The target is a thioredoxin domain-containing protein from Drosophila, or possibly one domain of it, and the binder is a nanobody.

Target sequence: MSAYRNRLLSLMKAHRRLTSAGSSRRQPIFDVETRKDFERRVINSDRPVVVDFHASWCCPCKALAPRLENIVSEQGGKVRLARVDIDEHGELAMDYNVGSVPSLVVINKGKVVNRMVGLQTSEYIRDWLKKVMSHDEN

Starting nanobody, numbered sequentially rather than by an antibody scheme: QVQLQESGGGLVQAGGSLRLSCAASGSISGIASMGWYRQAPGKEREFVAAIINGGITKYADSVKGRFTISRDNAKNTVYLQMNSLKPEDTAVYYCAVLDKGRGYKIYWGQGTQVTVSS

Predicted structure:
């Protein structure tokens, strides 16, 4: 069993490298690892970023994640998704006045332009993101 | 509605100790995690320590071995014992409490000043 587990972990690391080793400019979905990573990939992004504040023990966060990934992937790279684990980056959650998880904060040109709180349906999120994207084009 | 009250901050000589407390009051149904963060003048806010669901503790590298986080579940209070304090520990310290019992709410303290003189 430990050899199987080690082999599985190795395959997961190799898979992660392949998805990360693709053009990072074309990778629309990523986990924030450091504050410098957040500044580079979110604050200084050349396009809007949806920031998903979540926690690993948060059941509604786990339900929201696949909906967000699908909807962001539909946007053809016009918006990115940054995932922030609040147990690793509570300071970012505090800086952005996140009052609950899950919470979405949309950052464009280094500034918060919209928020969404809680678990929502895919249809709600899709309609919400369309409005956010149309305001940013103006 | 939850309110957080930090206490225990103040002025201390380098090498000294302080114990911060953060008491959570109000409508609390299930604390998932409690933590401490700090911000020094002219610096970005940073993580200090957390006690996470299941009792796991985490510490920033800069405070490991000197700071100890603990909680008293009966009082809904988190503590930060700070030993061997350095001038670099001077900051406003904020507590945070995550209540998973209703809506996965995050509550932030107002902050307490810690000043370590050389």
């Amino acid at each position: 069993m430990s050899a199987y587990r080690n082999r599985l972990l190795s395959l997961m690391k190799a898979h992660r490298r392949l998805t990360s080793a693709g053009s990072s400019r074309r990778q629309p979905i990523f986990d924030v690892e450091t504050r410098k990573d957040f500044e580079r990939r979110v604050i200084n992004s050349d396009r809007p970023v949806v920031v998903d504040f979540h926690a690993s023990w948060c059941c509604p966060c786990k339900a929201l994640a696949p909906r967000l990934e699908n909807i962001v992937s539909e946007q053809g790279g016009k918006v990115r998704l940054a995932r922030v684990d609040i147990d690793e980056h509570g300071e970012l959650a505090m800086d952005y006045n996140v009052g609950s998880v899950p919470s979405l904060v949309v950052i464009n040109k280094g500034k918060v332009v919209n928020r969404m709180v809680g678990l929502q349906t895919s249809e709600y999120i899709r309609d919400w993101l369309k409005k956010v994207m149309s305001h940013d084009e103006n | 509605q939850v309110q957080l009250q930090e206490s225990g901050g103040g002025l201390v000589q380098a090498g000294g100790s302080l114990r911060l407390s953060c008491a959570a009051s109000g409508s609390i149904s299930g604390i998932a995690s409690m933590g401490w963060y700090r911000q020094a003048p002219g610096k970005e806010r940073e993580f200090v320590a957390a006690i996470i669901n299941g009792g796991i503790t985490k510490y920033a590298d800069s405070v490991k071995g000197r700071f100890t986080i603990s909680r008293d579940n009966a009082k809904n209070t988190v503590y930060l014992q700070m030993n061997s304090l350095k001038p670099e520990d001077t900051a406003v310290y904020y507590c945070a409490v995550l209540d998973k019992g209703r809506g996965y709410k995050i509550y932030w303290g107002q902050g307490t000043q810690v000043t370590v003189s050389s």

The target's site spans helical residues, including R35, E91, M94 and D95, and loops bearing W57, I86 to E88 and V98 to V101. All structures and effects here are computer predictions, untested by experiment. Each step mutates the current lead, initially the starting nanobody, and is compared with it.

Problem: What does G103->E do in the binder's CDR3?

Solution: The ranking is essentially unchanged, and the lead stays. Glycine and glutamate both only graze target S100 and V101, so the new charge probably has little to engage.

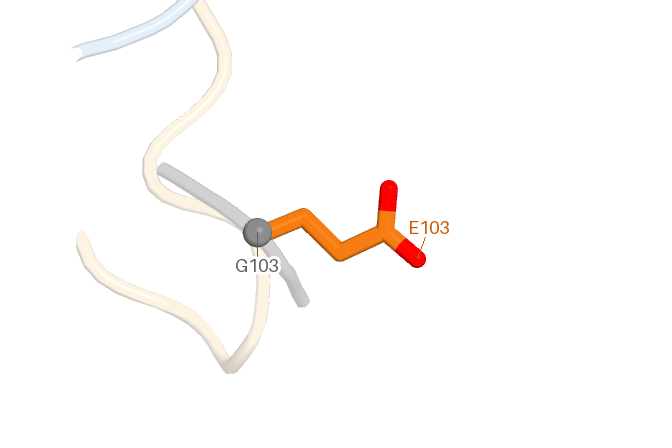
G103->E has no target residue near enough to draw; close-ups show old side chains in gray, new ones in orange and target residues in blue. These views use one predicted model apiece and draw its polar contacts as dashes; only those that persist from model to model count as bonds in the text.

Problem: How does the CDR3 pair G103->I/Y104->N fare?

Solution: The modelled interface improves, and this becomes the current lead. I103 merely brushes target S100. N104 gives up tyrosine's contacts with target C58 and P60 but keeps W57, V101 and the backbone hydrogen bond to V101. Binder K100 gains a hydrogen bond to the W57 backbone. The loop may sit better, though neither mutation can be credited alone.

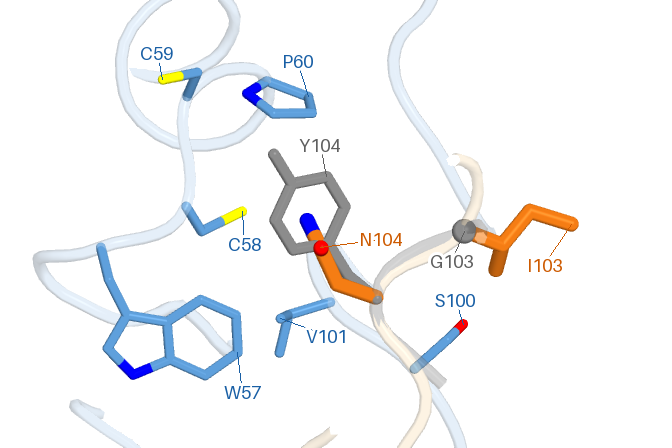
G103->I/Y104->N beside target W57, C58, C59, P60, S100 and V101.

Problem: What follows from I52->T/Y59->K in CDR2?

Solution: A large predicted loss. I52 rests against target D87, whereas the smaller threonine makes no lasting contact, and position 59 makes none before or after. The framework gains some contacts, but binder R45 loses its salt bridge to target D95. Lost packing at 52 is a plausible cause, although the pairing leaves this open.

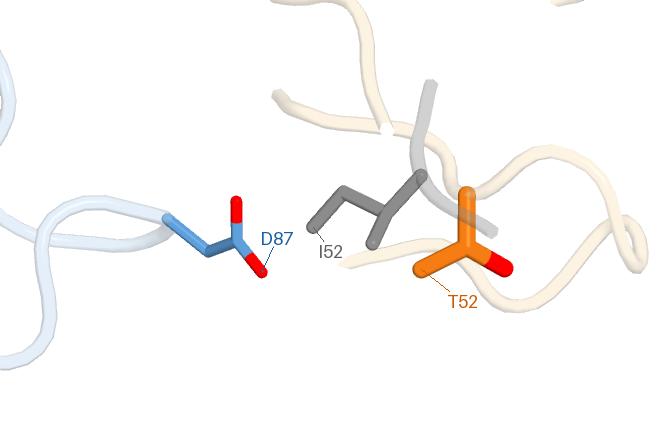
I52->T beside target D87.

Problem: What about A32->D/S33->G in CDR1?

Solution: The design ranks far lower, with no reliable pose. In the lead, A32 lies against target W57 and S33 hydrogen-bonds to target D87. Aspartate would bring charge to an aromatic surface, and glycine removes the hydroxyl; either could be responsible.

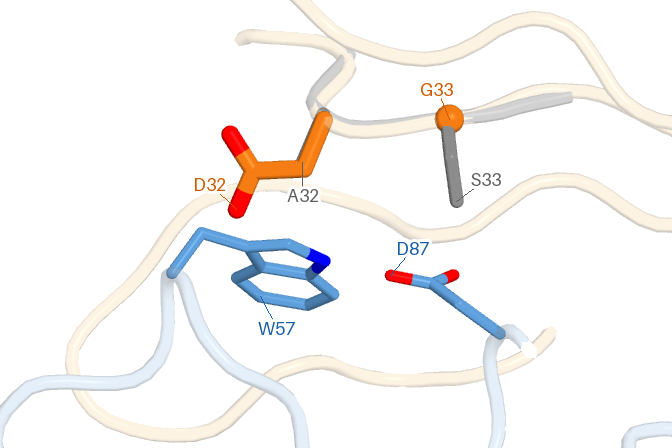
A32->D/S33->G laid onto the lead's pose, with target W57 and D87.

Problem: How does S33->K in CDR1 compare?

Solution: Predicted binding is much weaker, and the binder cannot be placed with confidence. Lysine could in principle pair with target D87, but it is probably too long for the space where serine makes its hydrogen bond.

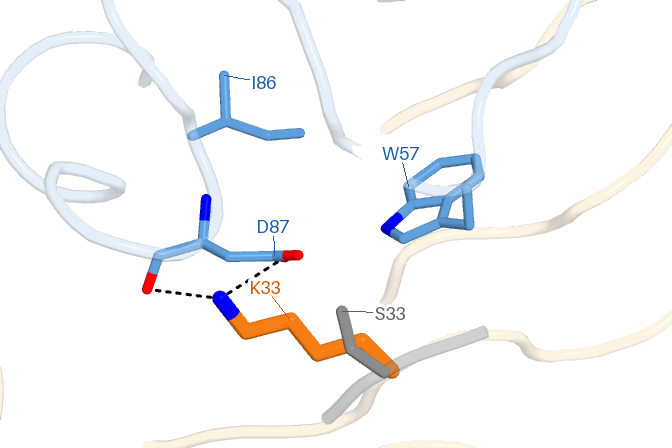
S33->K near target W57, I86 and D87.

Problem: What is the effect of K100->I in CDR3?

Solution: Predicted affinity falls sharply. Isoleucine still touches target W57 but cannot make lysine's hydrogen bond to its backbone. Binder K58 gains a salt bridge to target D85, while binder R45 loses its bonds to target R35 and D95, suggesting that the disturbance spreads across the interface.

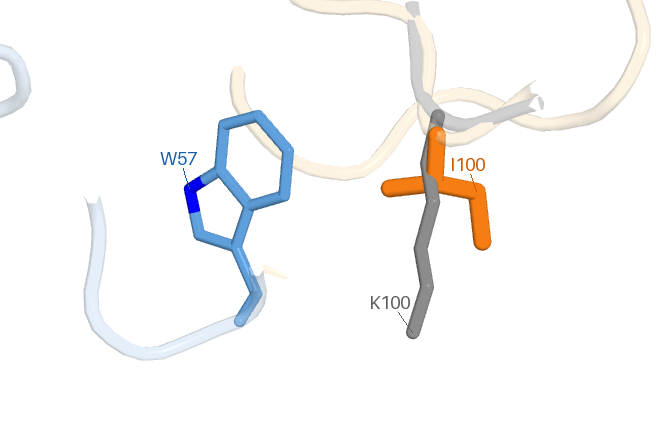
K100->I beside target W57.

Problem: Where does L98->M in CDR3 leave the design?

Solution: It ranks higher and becomes the current lead. Both side chains press against target W57 and I86, so the contacts do not explain the gain. Flexible, unbranched methionine may fit this hydrophobic patch more snugly.

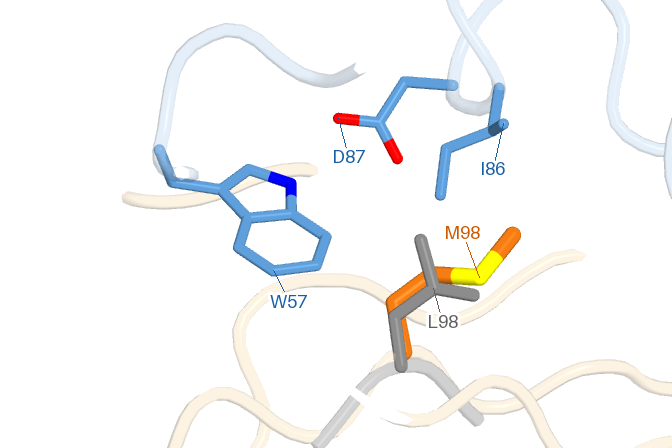
L98->M with target W57, I86 and D87.

Problem: What does I103->F do in CDR3?

Solution: Predicted binding holds about level, and I103 stays. Isoleucine skims target S100, and phenylalanine only skims S100 and V101. Binder K100 loses its hydrogen bond to target W57 at no evident cost, so that bond alone probably does not explain the result of K100->I.

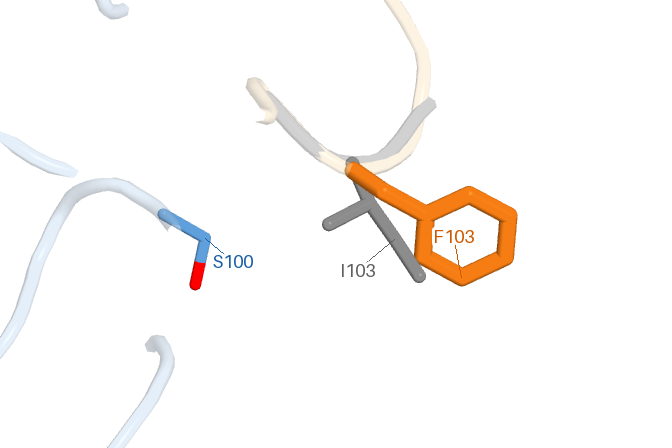
I103->F beside target S100.

Problem: How does K58->V in CDR2 turn out?

Solution: The modelled interface deteriorates severely, leaving no dependable pose. K58 forms a salt bridge with target E88, which short, uncharged valine cannot make. That charge pair likely helps to position the nanobody.

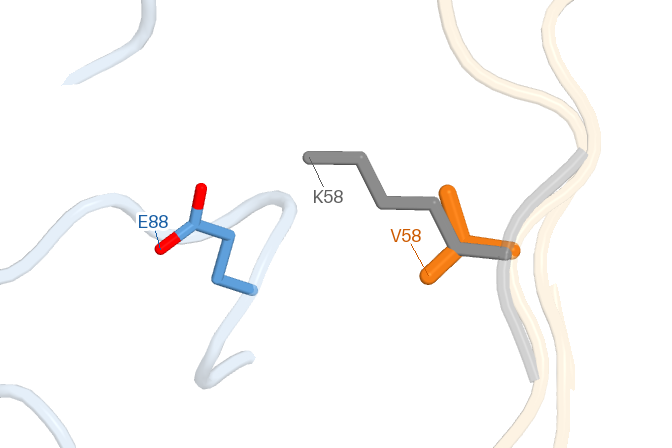
K58->V laid onto the lead's pose, with target E88.

Problem: What comes of I106->Y in CDR3?

Solution: Neither a predicted gain nor a loss, so I106 stays. Tyrosine keeps target I86, G99 and the backbone hydrogen bond to G99, while trading V98 and S100 for G90 and A93. These and nearby exchanges appear to balance out.

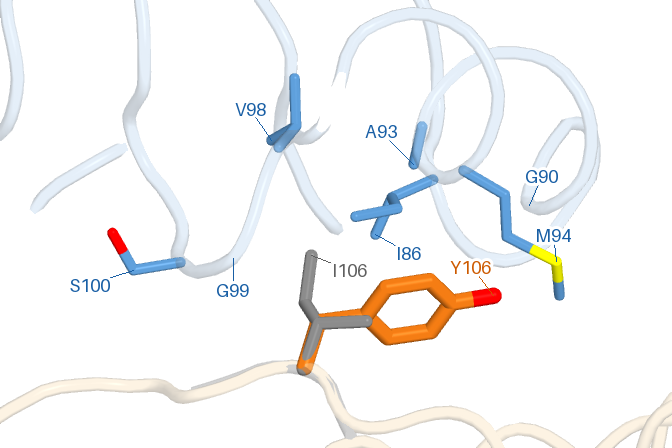
I106->Y among target I86, G90, A93, M94, V98, G99 and S100.

Problem: What happens with I52->N/N104->M, in CDR2 and CDR3?

Solution: The design ranks much lower. N52 adds a hydrogen bond to the backbone of target D87, and M104 touches more of the target, including I86 and V98, but lacks the backbone bond to V101. The pose shifts, separating binder S33 from target D87 and binder E44 from target R35. The new contacts seem a poor trade, whichever mutation drives the move.

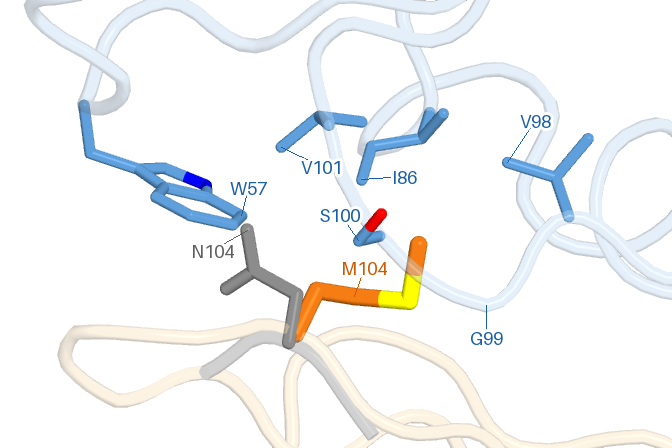
N104->M with target W57, I86 and V98 to V101, the old binder laid onto the new pose.

Problem: How does S33->R/I106->L, in CDR1 and CDR3, perform?

Solution: Predicted affinity drops steeply, and no trustworthy pose emerges. Arginine replaces the small serine bonded to target D87, while leucine reshapes the side chain lying on target I86 and V98 to S100. The earlier lysine result makes crowding at 33 a likely cause, but leucine is not tested alone.

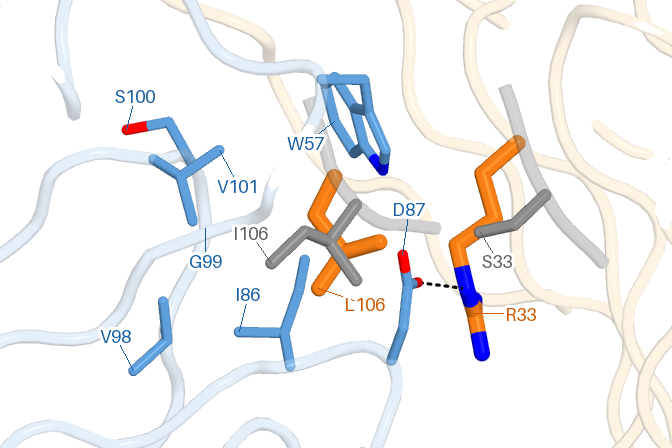
S33->R/I106->L near target W57, I86, D87 and V98 to V101.

Problem: What results from A32->V/N104->D, in CDR1 and CDR3?

Solution: Predicted binding weakens greatly, with no settled placement. In the lead, both positions touch target W57, and N104 also bonds to the V101 backbone. Valine's added bulk or aspartate's negative charge could upset this fit; the two cannot be separated here.

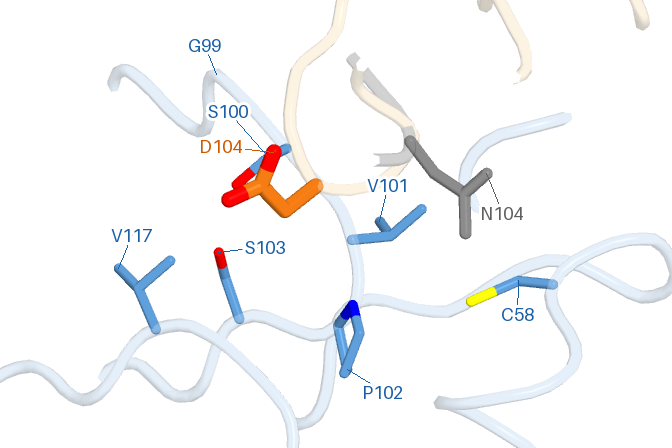
N104->D laid onto the lead's pose, near target C58, G99 to S103 and V117.

Problem: And N104->F by itself in CDR3?

Solution: The predicted loss is large. Phenylalanine leaves target W57 for I86, A93 and V98 to S100, and its backbone bond moves from V101 to G99. The pose shifts, and binder Y37 loses target G90 and E91. The starting tyrosine holds the V101 bond, so size alone is an unlikely cause. Lacking a polar group, phenylalanine, like methionine, may be drawn toward the hydrophobic patch instead.

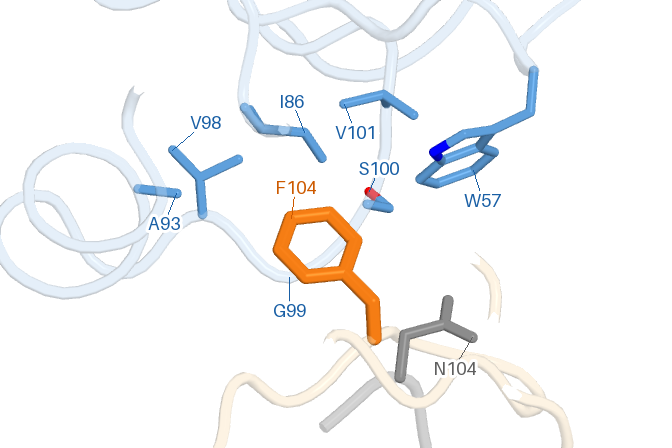
N104->F with target W57, I86, A93 and V98 to V101, the old binder laid onto the new pose.

Problem: What does A32->V/S33->G do in CDR1?

Solution: The modelled interface deteriorates greatly, without a credible pose. Valine enlarges the side chain facing target W57, and glycine forfeits the hydrogen bond to target D87. Each also appears in another pair that ranks far lower, but neither is tested singly.

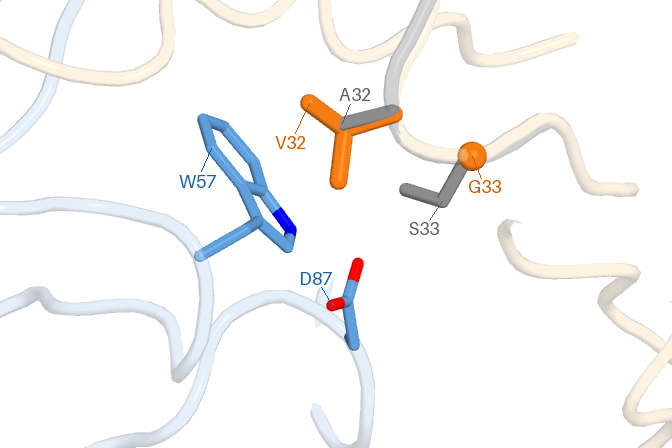
A32->V/S33->G laid onto the lead's pose, with target W57 and D87.

The best design carries L98->M/G103->I/Y104->N, ranks far above the start and has a confidently predicted interface.

Final sequence: QVQLQESGGGLVQAGGSLRLSCAASGSISGIASMGWYRQAPGKEREFVAAIINGGITKYADSVKGRFTISRDNAKNTVYLQMNSLKPEDTAVYYCAVMDKGRINKIYWGQGTQVTVSS

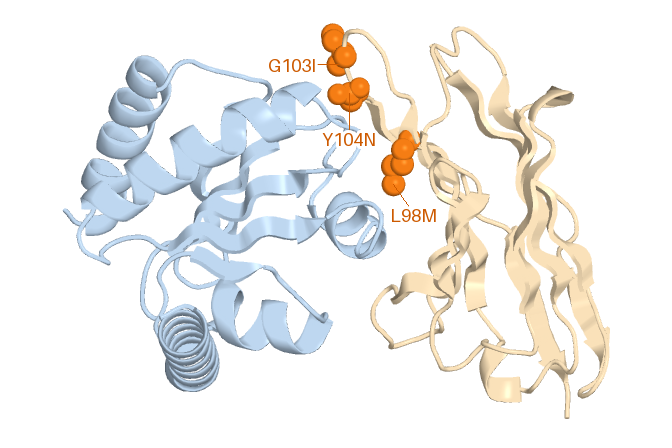
The final complex, with the target pale blue, the binder pale orange and side chains that differ from the start as orange spheres.

Against this target, the predictions favor a binder that covers W57 and I86 with a flexible hydrophobic side chain, methionine at 98, supported by alanine at 32 and lysine at 100. The acidic loop calls for a small hydrogen-bonding serine at 33 and packing from isoleucine at 52, both against target D87, with a positive lysine at 58 for target E88.

Binder positions 104 and 106 make backbone bonds to target V101 and G99. A neutral polar residue, asparagine, appears to suit 104, while 106 accepts isoleucine or tyrosine and the peripheral 103 tolerates varied side chains. In the framework, never mutated here, E44 and R45 pair with target R35 and D95, and Y37, Y94 and W108 lie against the helix around target M94.

The predictions argue against long side chains at 33, against replacing the lysines at 58 and 100 with hydrophobic residues, and against nonpolar side chains at 104 that gain contacts while shifting the pose.